Designing a minibinder against a phosphotransferase IIA component

The target is the IIA component of the lichenan-specific phosphotransferase system, which serves bacterial sugar uptake. Its site is a mostly helical surface with an adjoining loop, where polar residues border hydrophobic ones.

Target sequence: MMTTAEQIPFQLILNSGNARSFAMEALQFAKQGKMAEADEAMAKAKEAINEAHHFQTELIQSEARGEKTEISVLLIHAQDHLMNAITVKELAAEFIDLYKKLEAKGE

Starting binder, 83 residues: SREFERVIRQAEDFIADLKQRAREAAAAGPGLDSRELTAFLREFVELAKKILAKLEKARAAGDEKGGEEGRRELNRAMNAVSW

Structure prediction before any mutation:
Amino acid sequence: MMTTAEQIPFQLILNSGNARSFAMEALQFAKQGKMAEADEAMAKAKEAINEAHHFQTELIQSEARGEKTEISVLLIHAQDHLMNAITVKELAAEFIDLYKKLEAKGE
Amino acid sequence: SREFERVIRQAEDFIADLKQRAREAAAAGPGLDSRELTAFLREFVELAKKILAKLEKARAAGDEKGGEEGRRELNRAMNAVSW
């Protein structure tokens, strides 16, 4: 039914969306002082990023083997989702670290 | 009130929207972009059906935690295709 090439945009967008969503949940937990829950949500965000990277790596390796990958607007859009998710996760981690430091100071 | 009923209706509406968008993509022509978008939307239809089944099972069992998990899954799926 669906080829491996047709699965990649779906998997990239799904896993990137999950990662972004988990990172934002983690940030909200940290704002509430729920640091254990924040860490758990960030772990889920990292797992989703790793899954998206798996499909990205498969695409890169396929091209390195000389297998032509047709570029579509949907594939380009999927890359945007991945880059956005990575950026959001990294920023959320920095904000969580900041909230942890603020809570430790009691201020 | 019944939060399960609201979320289940939301999941059903999402599935209907995805199916319509998939039909429109398939009708756009035989090109790679049309085929790829159609396949992509059909994958989300199947994902959304699994989420709906999870929500219905949670409702039948009175499983509030399972219902919350299903609601979050639905929100993530909807966000993933919200362009």

All structures and binding outcomes here are computed, not measured. Initially, the binder's second helix lies against target Pro9, Phe10, Ile13, Leu14 and Leu74, while its third reaches target Asn18, Ser21 and Phe22. Each trial modifies the baseline, the best design so far.

Trial 1. Q: Before I order E36Y, is it predicted to hurt binding? A: No, it is essentially neutral, and the baseline stays. In helix 2, binder Glu36 touches target Pro9 and Leu74 and hydrogen-bonds to Ser72. Tyrosine meets target Ala5 and Glu6 instead, and a new salt bridge from binder Arg35 to target Glu6 may compensate.

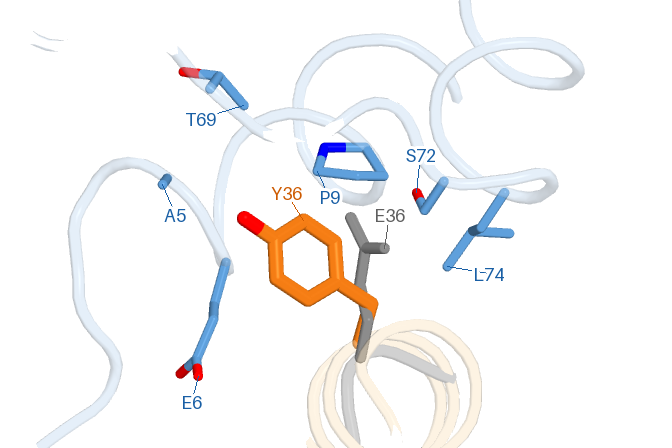
E36Y, with the old side chain gray, the new one orange, and target residues including Ala5, Glu6 and Ser72 blue. Dashes in these pictures mark polar contacts in a single prediction; the discussion ignores those that don't recur across predictions.

Trial 2. Q: Is F44Q/L47S a poorer predicted binder than the baseline? A: No, about equivalent, and it is not kept. Both helix 2 positions turn polar, including binder Phe44, which lay against target Phe10 and Leu14. The variant cannot be placed reliably, so contacts do not explain the tie.

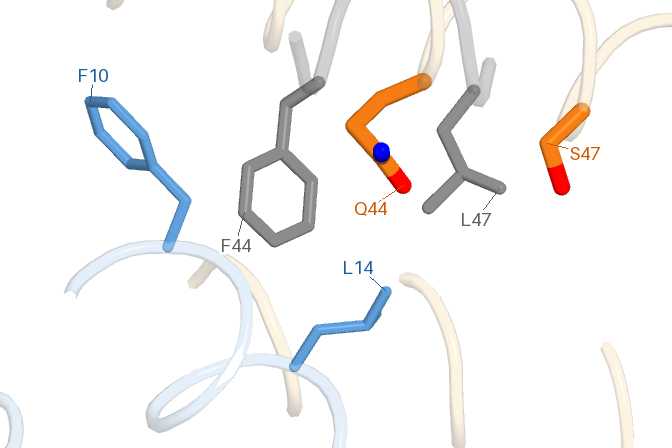
F44Q/L47S with target Phe10 and Leu14.

Trial 3. Q: Does D13E/E43R/G70L compromise modelled binding? A: Yes, it does. The substitutions span all three helices, and of the replaced residues only Glu43 steadily touched the target, at Met2 and Phe10. The new pose is uncertain, and no single substitution can be blamed.

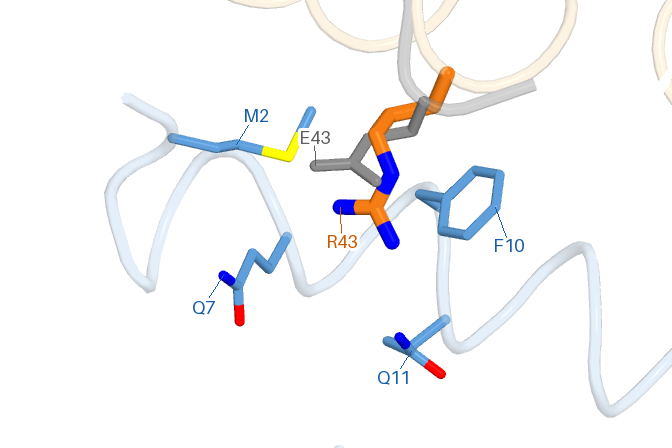
E43R with target Met2, Gln7, Phe10 and Gln11.

Trial 4. Q: Before E36V goes on the order sheet, should I expect it to hurt? A: No, it helps predicted binding and joins the baseline. Valine gives up glutamate's hydrogen bond but nestles among target Glu6, Pro9, Ser72 and Leu74, while binder Asp33 gains a hydrogen bond to the backbone of target Val73. A compact, uncharged side chain probably suits this partly hydrophobic spot.

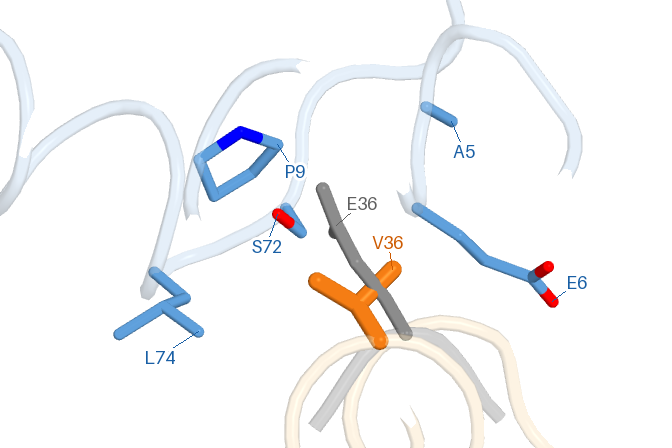
E36V with target Glu6, Pro9, Ser72 and Leu74.

Trial 5. Q: Is A80R expected to bind more poorly than the baseline? A: Yes, far more poorly. Binder Ala80, in helix 3, only grazes target Ile13 and His81. Arginine yields no dependable pose, perhaps because a long, charged side chain fits badly there.

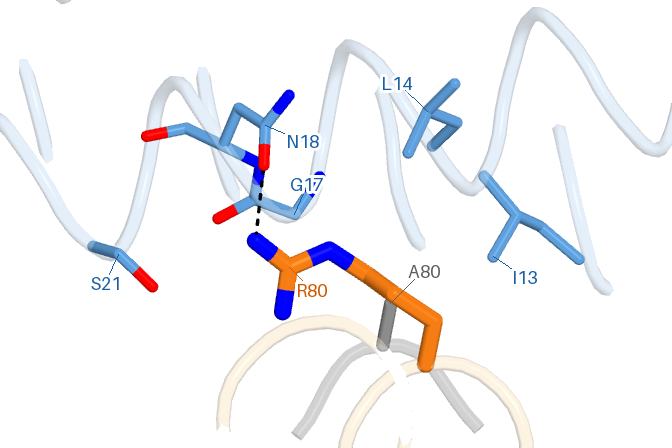
A80R with target Ile13, Gly17 and Asn18.

Trial 6. Q: Can you tell me if R35E/E43F compromises binding? A: Yes, severely, in the prediction. Binder Arg35 formed a salt bridge with target Glu70, and binder Glu43 touched target Met2 and Phe10. Charge reversal may repel Glu70, but the pose is unresolved and the two effects cannot be separated.

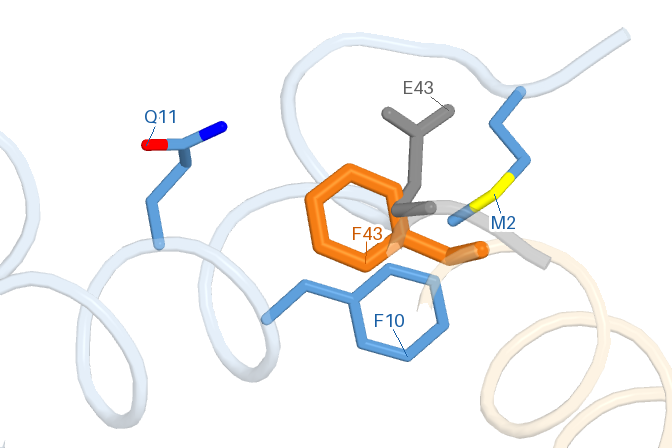
E43F with target Met2, Phe10 and Gln11.

Trial 7. Q: Before I order D33S/L37Y/E43D, does it hurt? A: Yes, predicted binding suffers. In helix 2, Tyr37 meets target Leu74 more fully than leucine did, but Ser33 loses the hydrogen bond to target Val73 and Asp43 no longer reaches target Met2. The salt bridge to target Glu70 also disappears, and these losses plausibly outweigh the added packing.

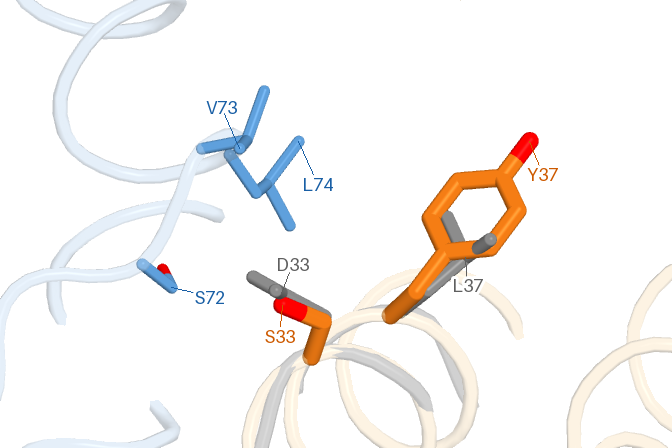
D33S/L37Y with target Ser72, Val73 and Leu74.

Trial 8. Q: Is F40W a poorer binder in the model? A: Yes, much poorer. Binder Phe40, in helix 2, rests against target Pro9, Phe10, Ile13 and Leu74. Tryptophan leaves the placement uncertain and may be too bulky for this hydrophobic patch.

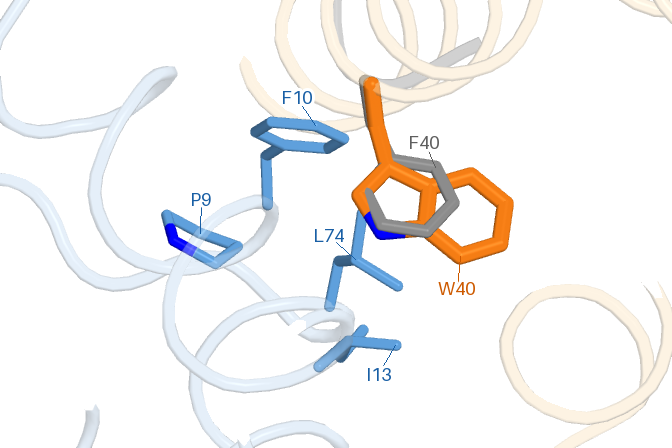
F40W with target Pro9, Phe10, Ile13 and Leu74.

Trial 9. Q: Does E43R alone compromise binding? A: It doesn't; it strengthens predicted binding and is carried forward. Like glutamate, arginine lies against target Met2 and Phe10, and some packing elsewhere is lost, so contacts do not explain the gain. The setback in trial 3 therefore probably involves the accompanying substitutions, although the baseline also differs.

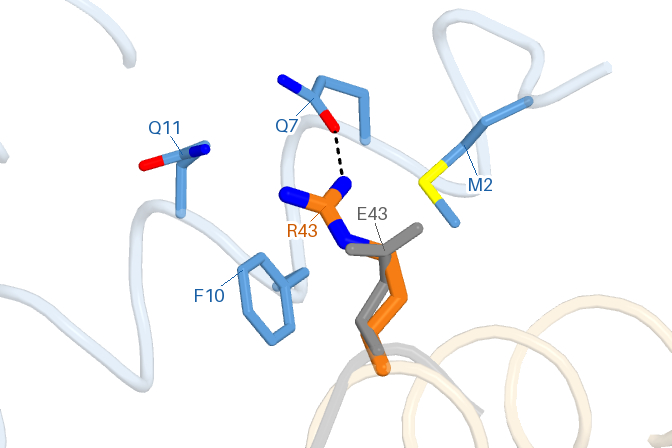
E43R with target Met2, Gln7, Phe10 and Gln11.

Trial 10. Q: If I order V36E/A80S, should I expect weaker binding? A: Yes, far weaker, by prediction. Binder Val36 touched target Ala5, Glu6, Ser72 and Leu74, while binder Ala80 skimmed target Ile13, Gly17 and His81. No reliable pose emerges. Undoing trial 4 likely costs something, though serine may contribute too.

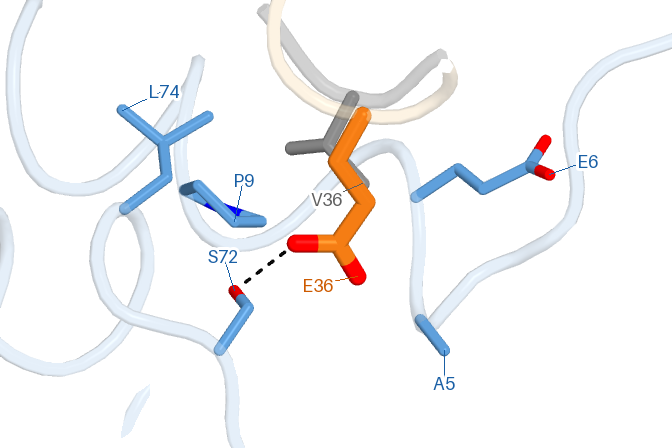
V36E with target Glu6, Pro9, Ser72 and Leu74.

Trial 11. Q: Is D33E/R35D a poorer binder than the baseline? A: Yes, it is predicted to be. Binder Glu33 preserves the hydrogen bond to target Val73, but binder Asp35 loses the salt bridge to target Glu70 and merely brushes Glu6. Placing an acid near these target acids is the likelier cause.

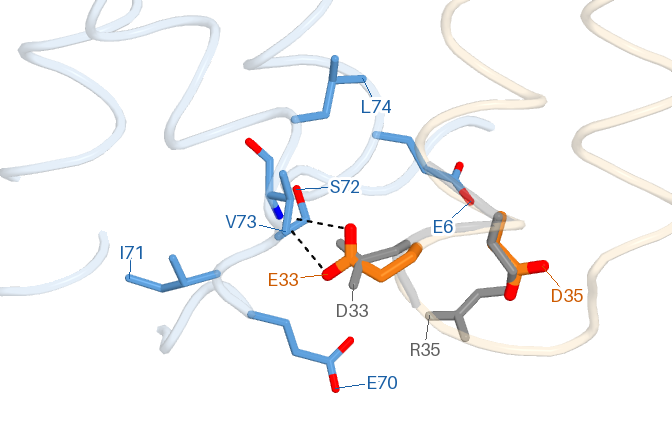
D33E/R35D with target Glu6, Glu70 and Val73.

Trial 12. Q: Tell me, does F40V/G67L compromise binding? A: No, it greatly strengthens modelled binding and becomes the baseline. Binder Val40 keeps target Phe10 and Leu74 but releases Ile13. Binder Phe44 picks up target Ile13 and Leu14, and binder Val36 regains target Pro9, suggesting that a smaller residue lets helix 2 settle better. Leu67, in helix 3, makes no lasting target contact, but replacing glycine may stabilize the helix, so neither substitution earns sole credit.

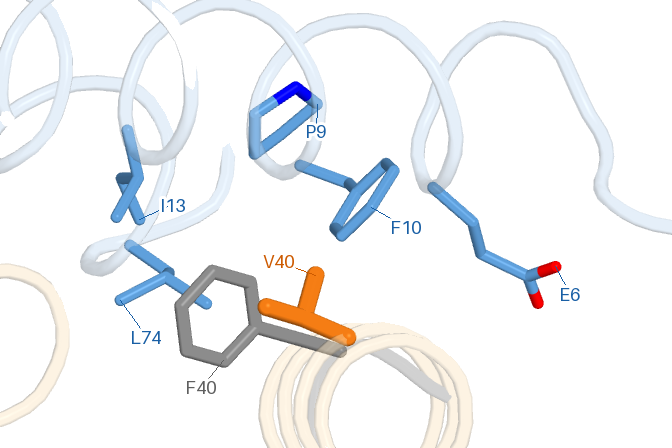
F40V with target Phe10, Ile13 and Leu74.

Trial 13. Q: Before I order A16V, is it predicted to hurt binding? A: No, it is essentially neutral, so the baseline stands. Neither alanine nor valine at this helix 1 position consistently reaches the target.

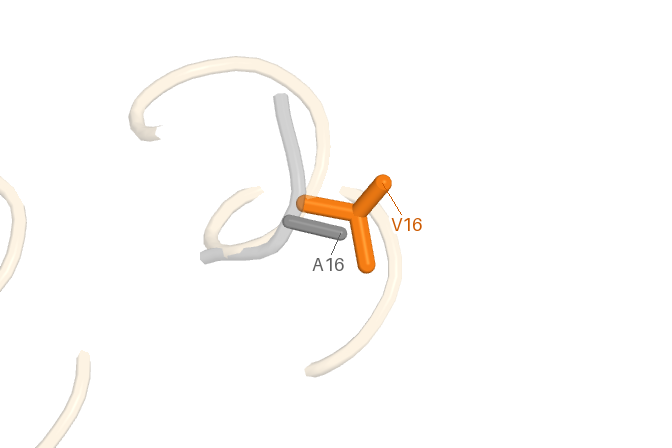
A16V, with no target residue near enough to draw.

Trial 14. Q: Is V36L a poorer predicted binder? A: Yes, by a wide margin. Leucine retains target Glu6 but loses Pro9, Ser72 and Leu74, and neighbouring contacts, including the salt bridge to target Glu70, vanish. One extra carbon and different branching seem enough to unseat this part of helix 2.

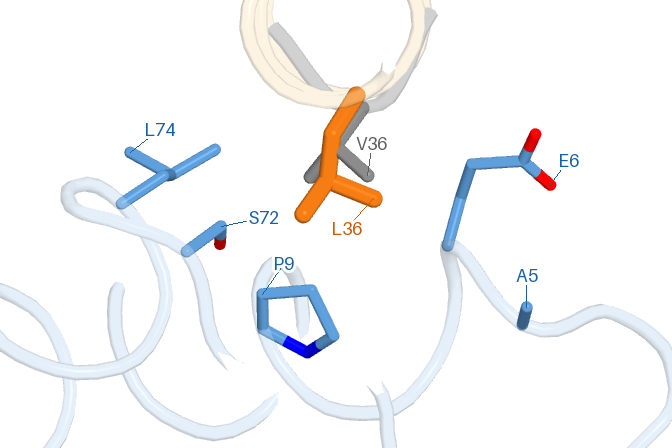
V36L with target Glu6, Pro9, Ser72 and Leu74.

Trial 15. Q: Does L32Y compromise computed binding? A: Yes, it does. In helix 2, tyrosine keeps leucine's contacts with target Glu70 and Ser72, adds Ala5 and hydrogen-bonds to the Glu70 backbone. However, binder Arg35 loses its salt bridge and binder Val36 leaves target Glu6 and Pro9, apparently an unfavorable trade.

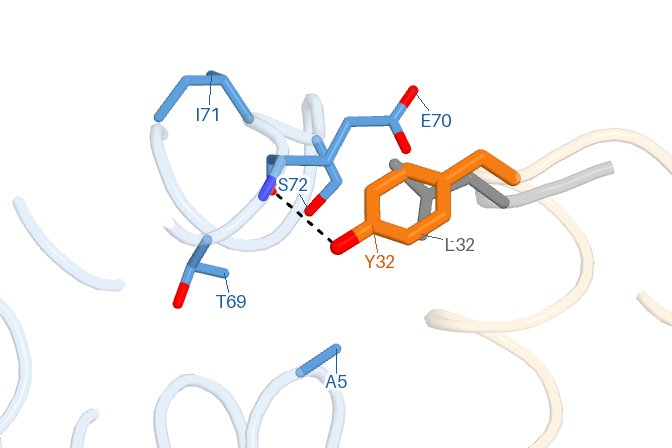
L32Y with target Ala5, Glu70 and Ser72.

Trial 16. Q: Before L37V/F44D/A80G goes on the order sheet, does it hurt? A: Yes, predicted binding suffers badly, and the pose is uncertain. Binder Leu37 and Ala80 made only glancing contacts, whereas Phe44 covered target Phe10, Ile13 and Leu14. Aspartate probably suits that hydrophobic surface poorly, and glycine may loosen helix 3, but neither effect is isolated.

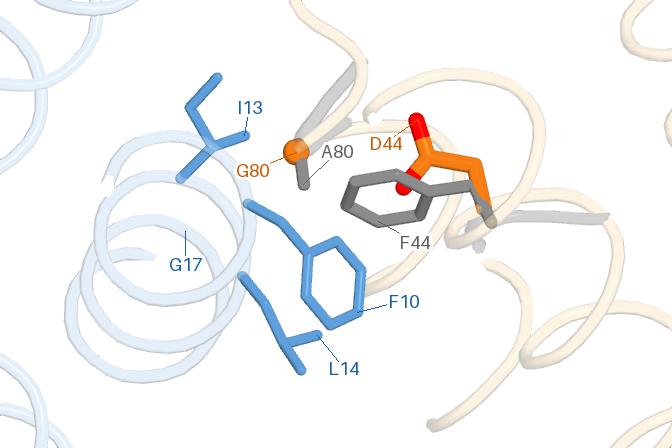
F44D/A80G, laid onto the earlier design's pose, with target Phe10, Ile13, Leu14 and Gly17.

Trial 17. Q: Is D13E/A77K/M78K a poorer binder than the baseline? A: No, it is a better predicted binder, and all three substitutions are kept. Ala77, in helix 3, had no steady contact, but lysine lies along target Leu14 and hydrogen-bonds to Asn18, a match for its long hydrocarbon stem and polar tip. Binder Leu47 gains target Phe10 and Leu14, though binder Arg43 loses a hydrogen bond to target Gln7. Binder positions 13 and 78 still lack steady contacts, making Lys77 the likeliest, though unproven, contributor.

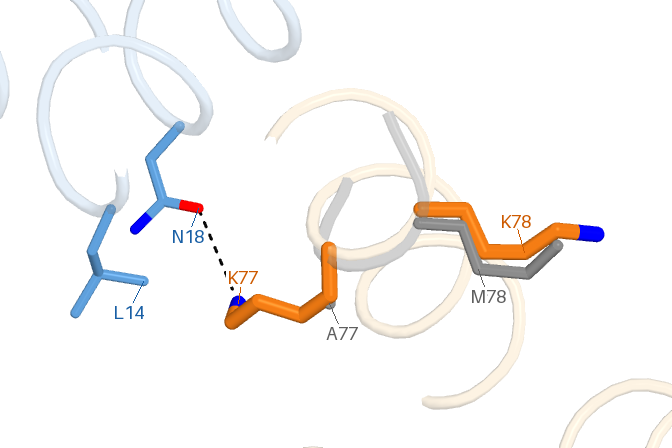
A77K/M78K with target Leu14 and Asn18.

Trial 18. Q: Tell me, does R35N/L37Y/A80M compromise binding? A: Yes, predicted binding weakens. Binder Met80 packs more extensively than alanine, against target Ile13, Leu14, Gly17 and Asn18, while binder Tyr37, like leucine, only grazes target Leu74. Binder Asn35 forfeits the salt bridge and binder Phe44 loses target Leu14, which may outweigh that gain.

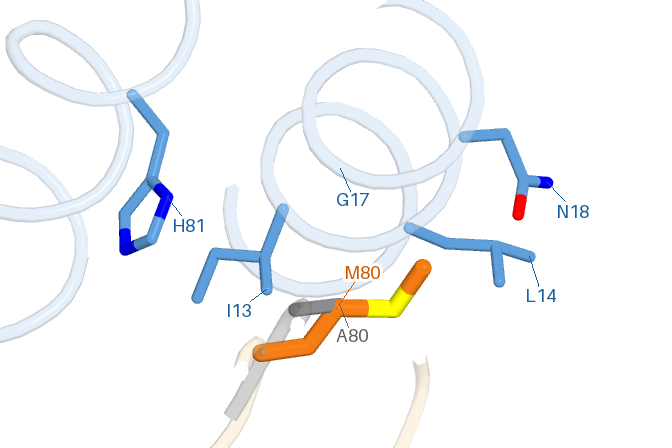
A80M with target Ile13, Leu14, Gly17 and Asn18.

The best design comes from trial 17. It carries D13E/E36V/F40V/E43R/G67L/A77K/M78K and is predicted to bind far better than the start, with a confidently modelled interface.

Final sequence: SREFERVIRQAEEFIADLKQRAREAAAAGPGLDSRVLTAVLRRFVELAKKILAKLEKARAAGDEKGLEEGRRELNRKKNAVSW

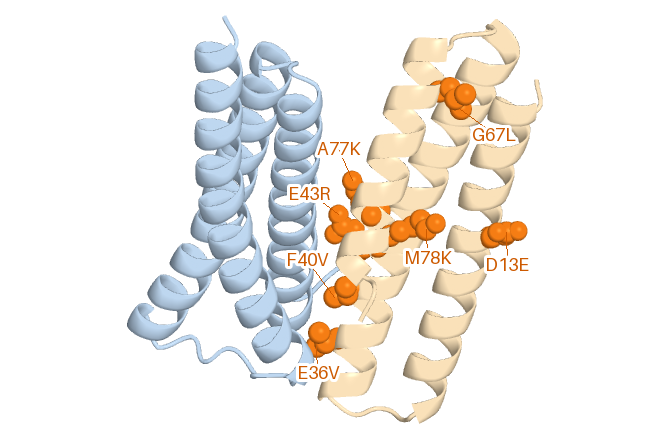
The final complex, with the target pale blue, the binder pale orange and side chains that differ from the start as orange spheres.

The predictions favor a closely fitting hydrophobic face on helix 2: compact valines at binder positions 36 and 40 over target Pro9, Phe10 and Leu74, with binder Phe44 and Leu47 covering the patch around target Leu14. At the loop, they favor binder Leu32, an acid at 33 to bond with the target Val73 backbone, and Arg35 to pair with target Glu70. Long, basic side chains suit the edges: binder Arg43 beside target Met2 and Phe10, binder Lys77 beside target Asn18, and the unvaried binder Arg72 and Arg76 opposite target Glu25.

They disfavor tyrosine at binder position 32, leucine at 36, tryptophan at 40 and arginine at 80. Every variant replacing binder Arg35 or Ala80 also fares worse, although most carry other substitutions. Avoid added bulk that gains a local contact at the expense of its neighbours.